User: How does a nanobody grip a surface that mixes greasy helical side chains with polar loops, where burying one kind of group risks stranding the other? My target is a C2H2-type zinc finger protein from Nosema, possibly just one domain of it.

Target: MIFCLLCKKNLKNKNAWIAHENTDKHKENFSSSDLKTIFRINFISLIYKYNEFKDIVSIYKEFLQKYNLSFKMAGYKNLEEINLAENVAIRREGGIVYVKGFGNYFDEKREFKIEIKFNNLI

Starting nanobody: QVQLQESGGGLVQAGGSLRLSCAASGTISKNNIMGWYRQAPGKERELVASISSGGITDYADSVKGRFTISRDNAKNTVYLQMNSLKPEDTAVYYCAVKLYTYRGGLGTEEYWGQGTQVTVSS

A model of the two together, with the target as the first chain:
């Protein structure tokens, strides 16, 4: 199951995602979004790329290099203001914030593909 | 395709003021950041000020309190009001726009003006 964060839509598999991302609806939802939303969605997608806990600052530096969009210019006061909790596991250790996506890794050539697994507590 | 037309540069005495304008024409995405950069002889190009489509601003420390960036979204035009000018502000000033677009994923496009000379005499 793959969830499009932009369109809030569940997709069956990778082929359904590829078809979905090319729809006019998906592209329209992108063009109607603000910079804050665009930042959040793509920042989460970048966290999913690594499929391991990583320092959030390191991910932000990569995001900034790739997109040249700072969290301040997107409208956030700091990285912690980004609402990550439903999509990202967070660990704090030795003054460093580590983040990891739930479930499988993100295909880095796709804009918004998050594979979300239910918590294994079920 | 975006073209940028800069105006308002020139020669001014120290303590004086100038107002730079930059009009963007062509297909401008809703989400964008417009800004002013400068390059003095023998130095690297540096950010002076930027403003997002949502009105978030950023300034270089060296110009805070003296320069004000603003924009007219209806005209896709950015302005730089430069007050209390110093000889150290002498540079070629470049307008730039960063567009956030969708092209099978988040795309970024950067466009630059030709530059306008600002010379501050002592």
């Amino acid at each position: 199951m793959i969830f499009c964060l932009l369109c809030k839509k569940n997709l069956k598999n990778k082929n359904a995602w590829i078809a979905h991302e090319n729809t006019d609806k998906h592209k329209e939802n992108f063009s109607s979004s603000d910079l804050k939303t665009i930042f959040r969605i793509n920042f989460i997608s970048l966290i999913y790329k690594y499929n391991e806990f990583k320092d959030i600052v390191s991910i932000y530096k990569e995001f900034l290099q790739k997109y040249n969009l700072s969290f301040k210019m997107a409208g956030y006061k700091n990285l912690e203001e980004i609402n990550l909790a439903e999509n990202v596991a967070i660990r704090r250790e030795g003054g460093i914030v580590y983040v990891k996506g739930f479930g499988n890794y993100f295909d880095e050539k796709r804009e918004f593909k998050i594979e979300i697994k239910f918590n294994n507590l079920i | 395709q975006v073209q940028l037309q800069e105006s308002g540069g020139g020669l001014v005495q120290a303590g004086g003021s100038l107002r730079l304008s930059c009009a963007a024409s062509g297909t401008i995405s809703k989400n964008n950041i417009m800004g002013w950069y400068r390059q003095a002889p023998g130095k690297e190009r540096e950010l002076v000020a930027s403003i997002s489509s949502g009105g978030i601003t950023d300034y270089a420390d060296s110009v805070k309190g003296r320069f004000t960036i603003s924009r007219d979204n209806a005209k896709n035009t950015v302005y730089l009001q430069m007050n209390s000018l110093k000889p150290e502000d002498t540079a070629v000033y470049y307008c730039a726009v960063k567009l956030y677009t969708y092209r099978g994923g988040l795309g970024t496009e950067e466009y630059w003006g030709q530059g306008t000379q600002v010379t501050v005499s002592s």

Reply: It needs to match nonpolar shapes while giving buried polar groups hydrogen-bond partners. Every structure, gain, loss and tie here is a computational estimate, not a measurement. Numbering runs sequentially along each chain, without an antibody scheme, and all mutations are in the binder.

User: Take I33L, D58V and T108N. I33 rests on target M73, D58 grazes it, and T108 lies against target Y67. What do they do to the interaction?

Reply: They are predicted to loosen it greatly. L33 moves to target L69 and V58 meets M73, but N108 only skims Y67, and binder K98 loses its hydrogen bonds to target N68. The new greasy contact probably cannot repay those losses.

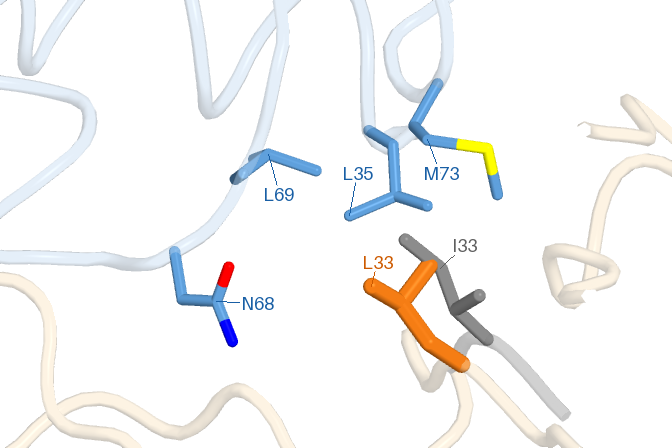
I33L near target L35, N68, L69 and M73, with the old side chain gray, the new one orange and target residues blue. Throughout, dashed lines are the polar contacts of just the one model drawn; only those that persist from model to model count as bonds in the text.

User: G104, in CDR3, brushes target E21 and K109. Is G104F neutral?

Reply: No, it is modelled as detrimental. F104 reaches target K14, W17 and L121, but binder K30 and K98 lose hydrogen bonds to target S32 and N68. Accommodating the ring may strain contacts elsewhere.

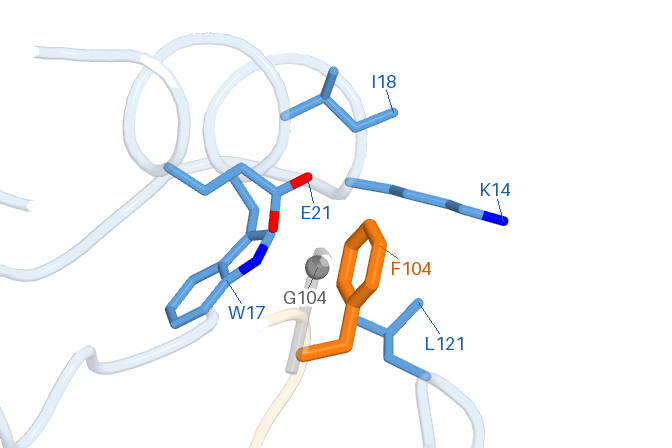
G104F near target K14, W17 and L121, with the old binder laid onto the new pose.

User: K98 hydrogen-bonds to target N68, Y100 covers target L35 and L69 while bonding to the Y67 and N68 backbone, and Y102 bonds to target E21 beside H26, K27 and F30. Which binds tighter, the working design or K98R, Y100W and Y102F together?

Reply: The working design, by prediction. The rings keep nonpolar contacts, but the bonds to N68 and E21 disappear, suggesting that these similar-looking replacements miss the polar geometry.

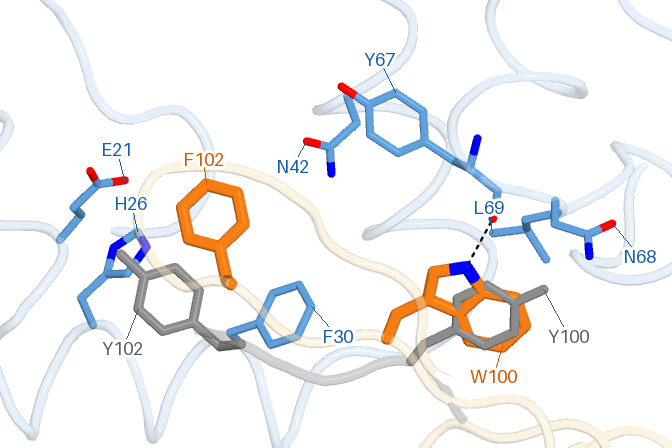
Y102F and Y100W near target E21, H26, F30, Y67 and L69.

User: In CDR1, N31 bonds to the backbone of target S33 and L35 and touches D34 and I38. Does N31S, with D58Q and T108S, cost anything?

Reply: Yes, predicted binding falls. S31 keeps those bonds but loses I38, Q58 meets target M73, and S108 lets go of target Y67. Shorter side chains may leave gaps, and K98 also loses a bond to target N68.

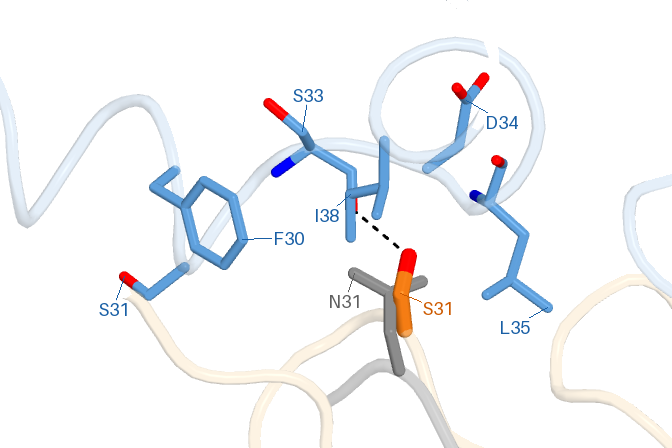
N31S near target S33, D34, L35 and I38.

User: I33 and CDR2's I56 both lean on target M73. Say what I33F, I56V and T108K do.

Reply: They loosen the modelled interaction severely. No reliable pose emerges, so contacts cannot explain why.

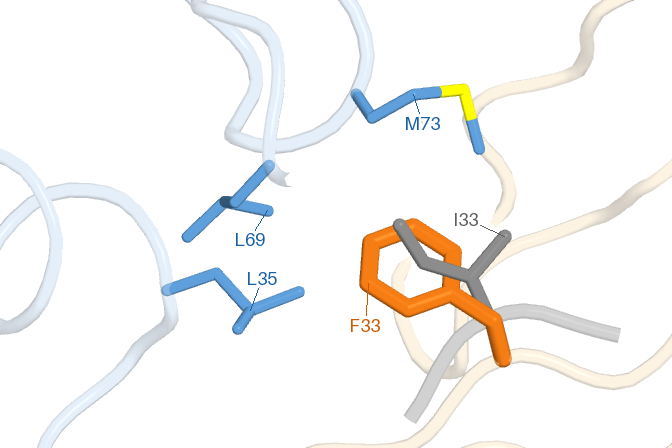
I33F near target L35, L69 and M73.

User: S52, in CDR2, lightly touches target L35 and M73. Is S52T a neutral change?

Reply: No, the prediction is much worse. T52 presses against both, while binder K30, N31 and K98 each lose hydrogen bonding. The added methyl probably acts as a wedge in a tight space.

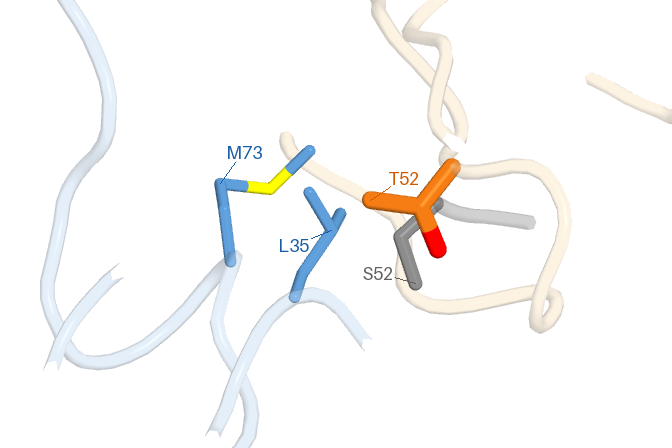
S52T beside target L35 and M73.

User: Compare the working design with G104I, G105Y and E110W. G104 has only glancing contacts, G105 nothing steady, and E110 grazes target N68.

Reply: The working design is predicted to bind far more tightly. I104 finds target W17 and Y105 target E108, but the pose shifts, costing binder L106 its contact with target I38 and K98 a bond to N68. The loop may not tolerate so much bulk.

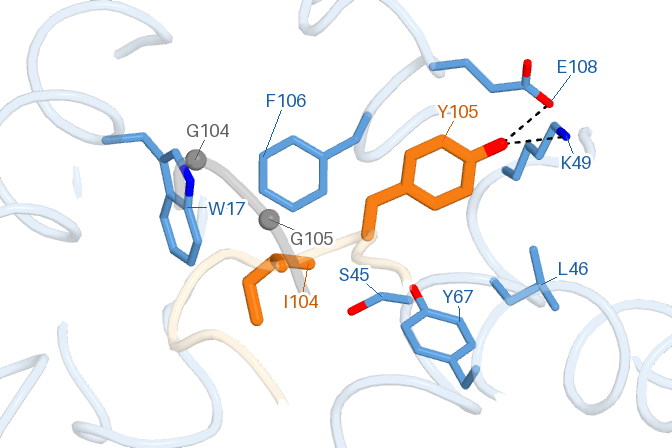
G104I and G105Y near target W17, Y67 and E108, with the old binder laid onto the new pose.

User: G107, in CDR3, makes no lasting target contact. Does G107Q cost us binding?

Reply: No, it gains in the prediction and becomes the working design. Q107 makes no lasting contact either, though binder T108 replaces Y100 in bonding to the target Y67 backbone. Replacing a flexible glycine may steady the loop, but the contacts alone don't explain the gain.

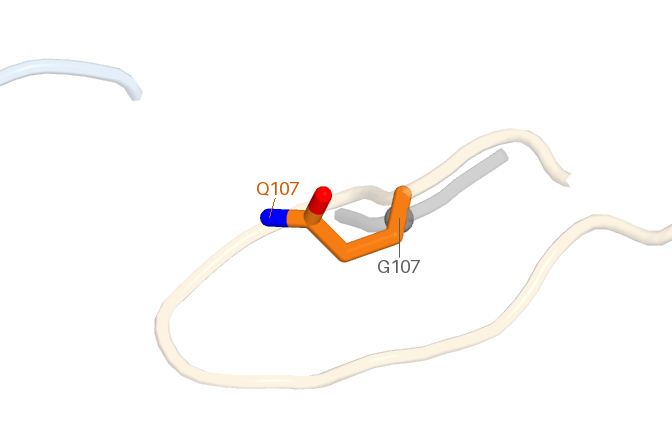
G107Q, with no target residue close enough to draw.

User: Y102 now bonds to target E21 and H26 and lies against F30, while S52 and E110 keep their faint contacts. What do S52W, Y102L and E110T do?

Reply: They sharply weaken predicted binding, leaving no trustworthy pose. Tryptophan is a suspect, since even threonine fared badly at 52, but this mutant cannot isolate it.

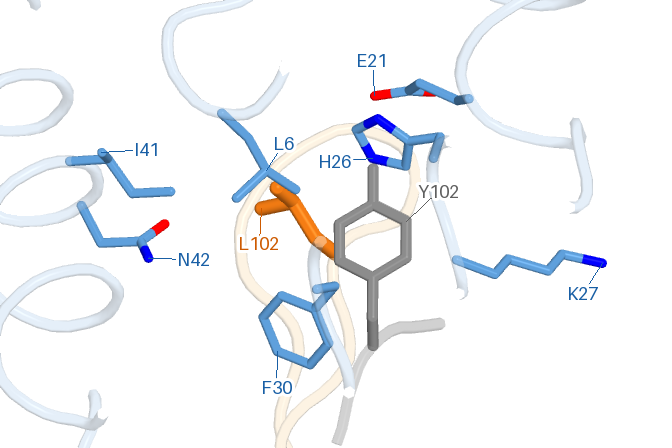
Y102L near target E21, H26, F30 and I41.

User: I56 touches target M73 and G75, K98 bonds to target N68, and Y102 is as before. Are I56Q, K98S and Y102T neutral together?

Reply: No, they are computed to be harmful. Q56 keeps its neighbours, but S98 hardly reaches N68 and T102 retains only target F30. Lost reach is the likely problem.

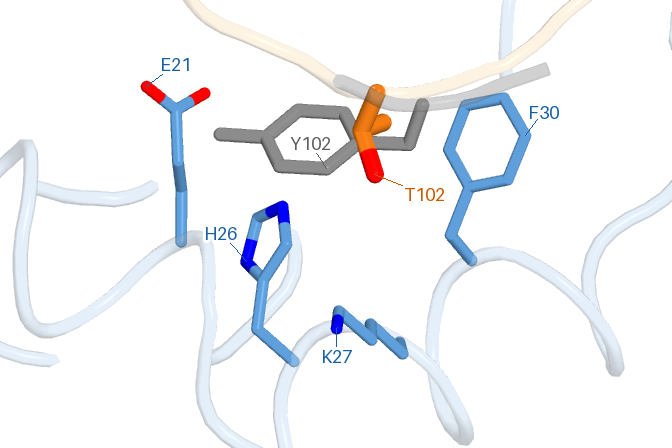
Y102T near target E21, H26, K27 and F30.

User: Y100 covers target L35 and L69, Y102 touches target F30, and T108 bonds to target Y67. Which binds tighter, the working design or Y100H, Y102N and T108D?

Reply: The working design, by a wide predicted margin. The mutant has no dependable pose. Polar replacements may suit those greasy surfaces poorly.

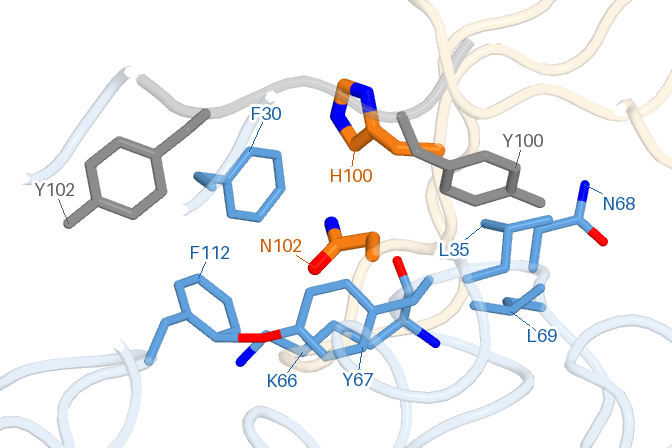
Y100H and Y102N near target F30, L35, Y67 and L69, with the variant laid onto the earlier pose.

User: Y102 still bonds to target E21 and H26, G104 skims E21, and L106 contacts target F30, I38, N42 and Y67. Do Y102L, G104A and L106S cost anything?

Reply: No, predicted binding improves, and all three enter the working design. L102 nestles among target F30, S33, I38, I41 and F112, its backbone bonding to R110. A104 has no steady contact, and S106 lies against target K66 and Y67. Shrinking 106 may free the hydrophobic patch for L102. Y102L also appeared in a much poorer mutant, so the credit belongs to the combination.

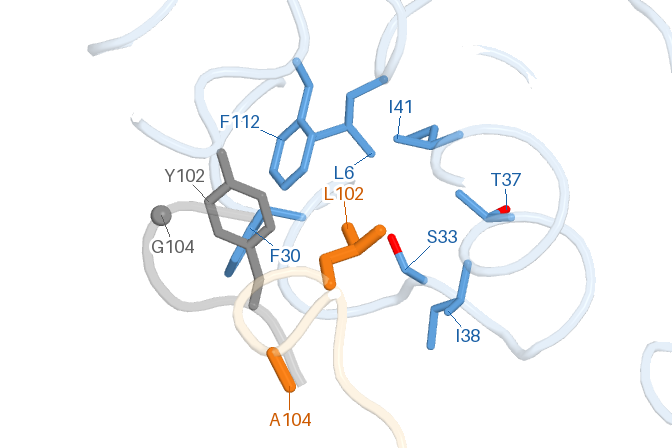
Y102L and G104A near target F30, I38, I41 and F112.

User: S50 grazes target M73, L102 fills that patch, and R103 rests on target F30. Say what S50L, L102M and R103N do.

Reply: They loosen the computed interaction greatly. L50 meets M73, but M102 loses target F112 and the R110 bond, and N103 only brushes F30 and N42. CDR3 probably seats less snugly.

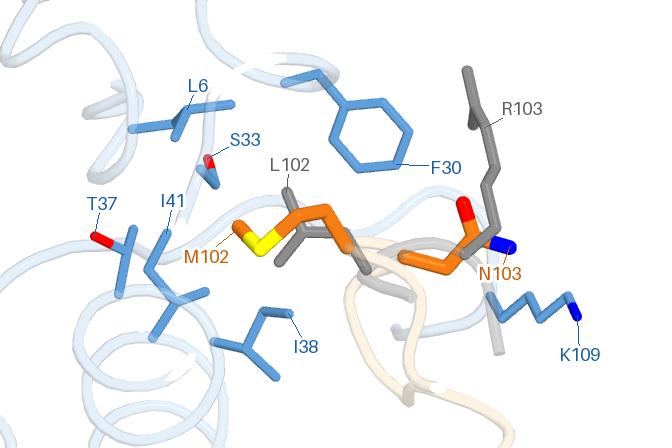
L102M and R103N near target F30, T37, I38 and I41.

User: K30 bonds to the backbone of target S31 and S32, and G105 skims target N42, Y67 and R110. Are K30L, L102S and G105A neutral?

Reply: No, they are predicted to be very damaging, with no credible pose. Leucine lacks lysine's hydrogen-bond donor and serine offers little to a greasy patch, so either could contribute.

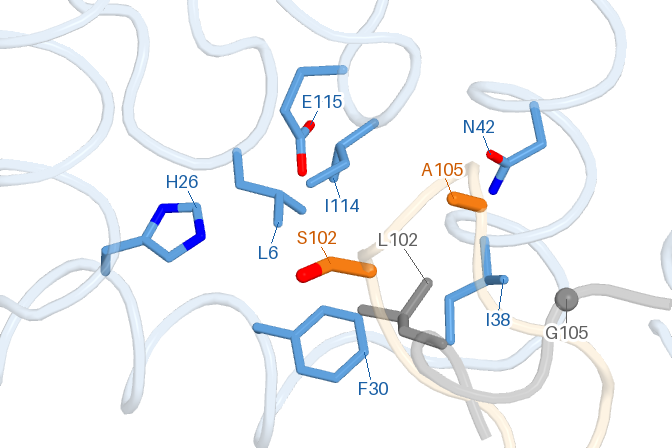
L102S and G105A near target F30, I38 and N42.

User: N31 still bonds to the backbone of target S33 and L35. Which binds tighter, N31D or the working design?

Reply: Neither; they look equivalent in the model, so N31 stays. D31 loses those bonds but still fits against target D34, L35 and I38, suggesting that shape matters more here.

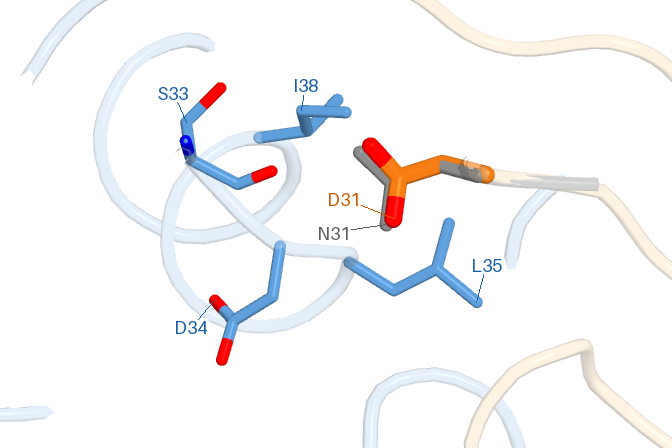
N31D near target S33, D34, L35 and I38.

User: Does N31D cost anything alongside S52N and Y100I? S52 grazes target L35 and M73, and Y100 covers L35 and L69 and bonds to N68.

Reply: Yes, the predicted loss is large, and no convincing pose remains. N31D was tolerated alone, so suspicion falls on the other mutations or their combination.

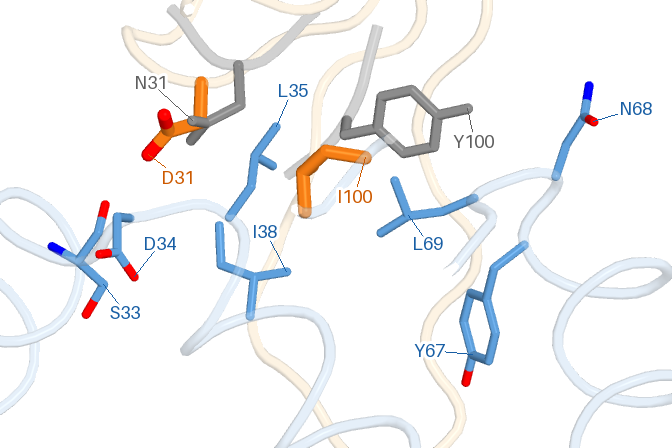
N31D and Y100I near target L35, I38, N68 and L69.

User: E110, in CDR3, just brushes target N68. What does E110G do?

Reply: It loosens the predicted interaction. G110 has no steady contact, the pose shifts, and binder K30 and S106 lose packing against target S32 and K66, although K98 regains a bond to N68. Glycine may make the loop's base too flexible.

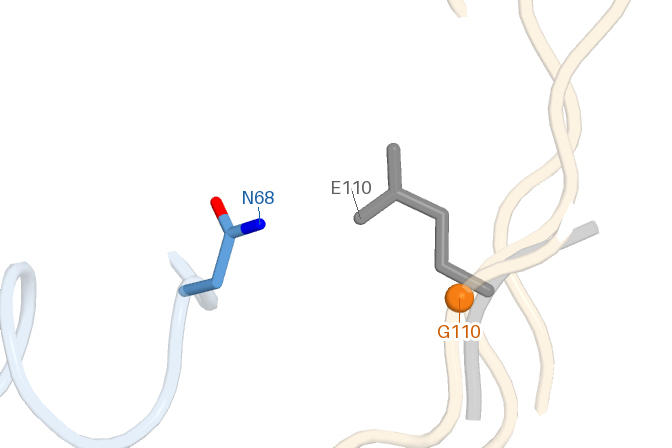
E110G beside target N68.

User: Which design is best overall, and what does this target want?

Reply: The one carrying Y102L, G104A, L106S and G107Q, which is predicted to bind far better than the start, with a confidently modelled interface.

Final nanobody: QVQLQESGGGLVQAGGSLRLSCAASGTISKNNIMGWYRQAPGKERELVASISSGGITDYADSVKGRFTISRDNAKNTVYLQMNSLKPEDTAVYYCAVKLYTLRAGSQTEEYWGQGTQVTVSS

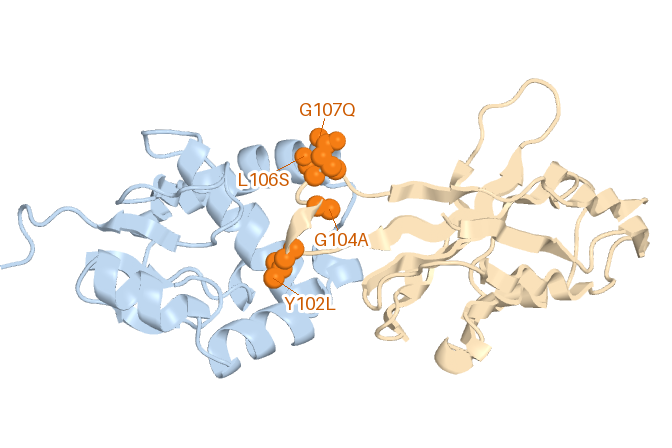
The final complex, with the target pale blue, the binder pale orange and side chains that differ from the start as orange spheres.

The predictions favor a hydrophobic centre with polar edges. In CDR3, they favor leucine at 102 against target F30, I38, I41 and F112, accompanied by small residues at 104 and 106, with R103 on F30 and glutamine at 107. Y100 covers target L35 and L69, while I33 and I56 rest on target M73.

At the edges, they favor K30 bonding to the target S31 and S32 backbone, K98 bonding to target N68, and D58 forming a salt bridge with target K72. Position 31 accepts asparagine or aspartate. Many of these residues changed only in groups, so their individual importance is uncertain.

The clearest things to avoid are enlarging S52, a bulky ring at 104 and glycine at 110. Added greasy contact is also disfavored when it comes with the loss of the hydrogen bonds around the edge.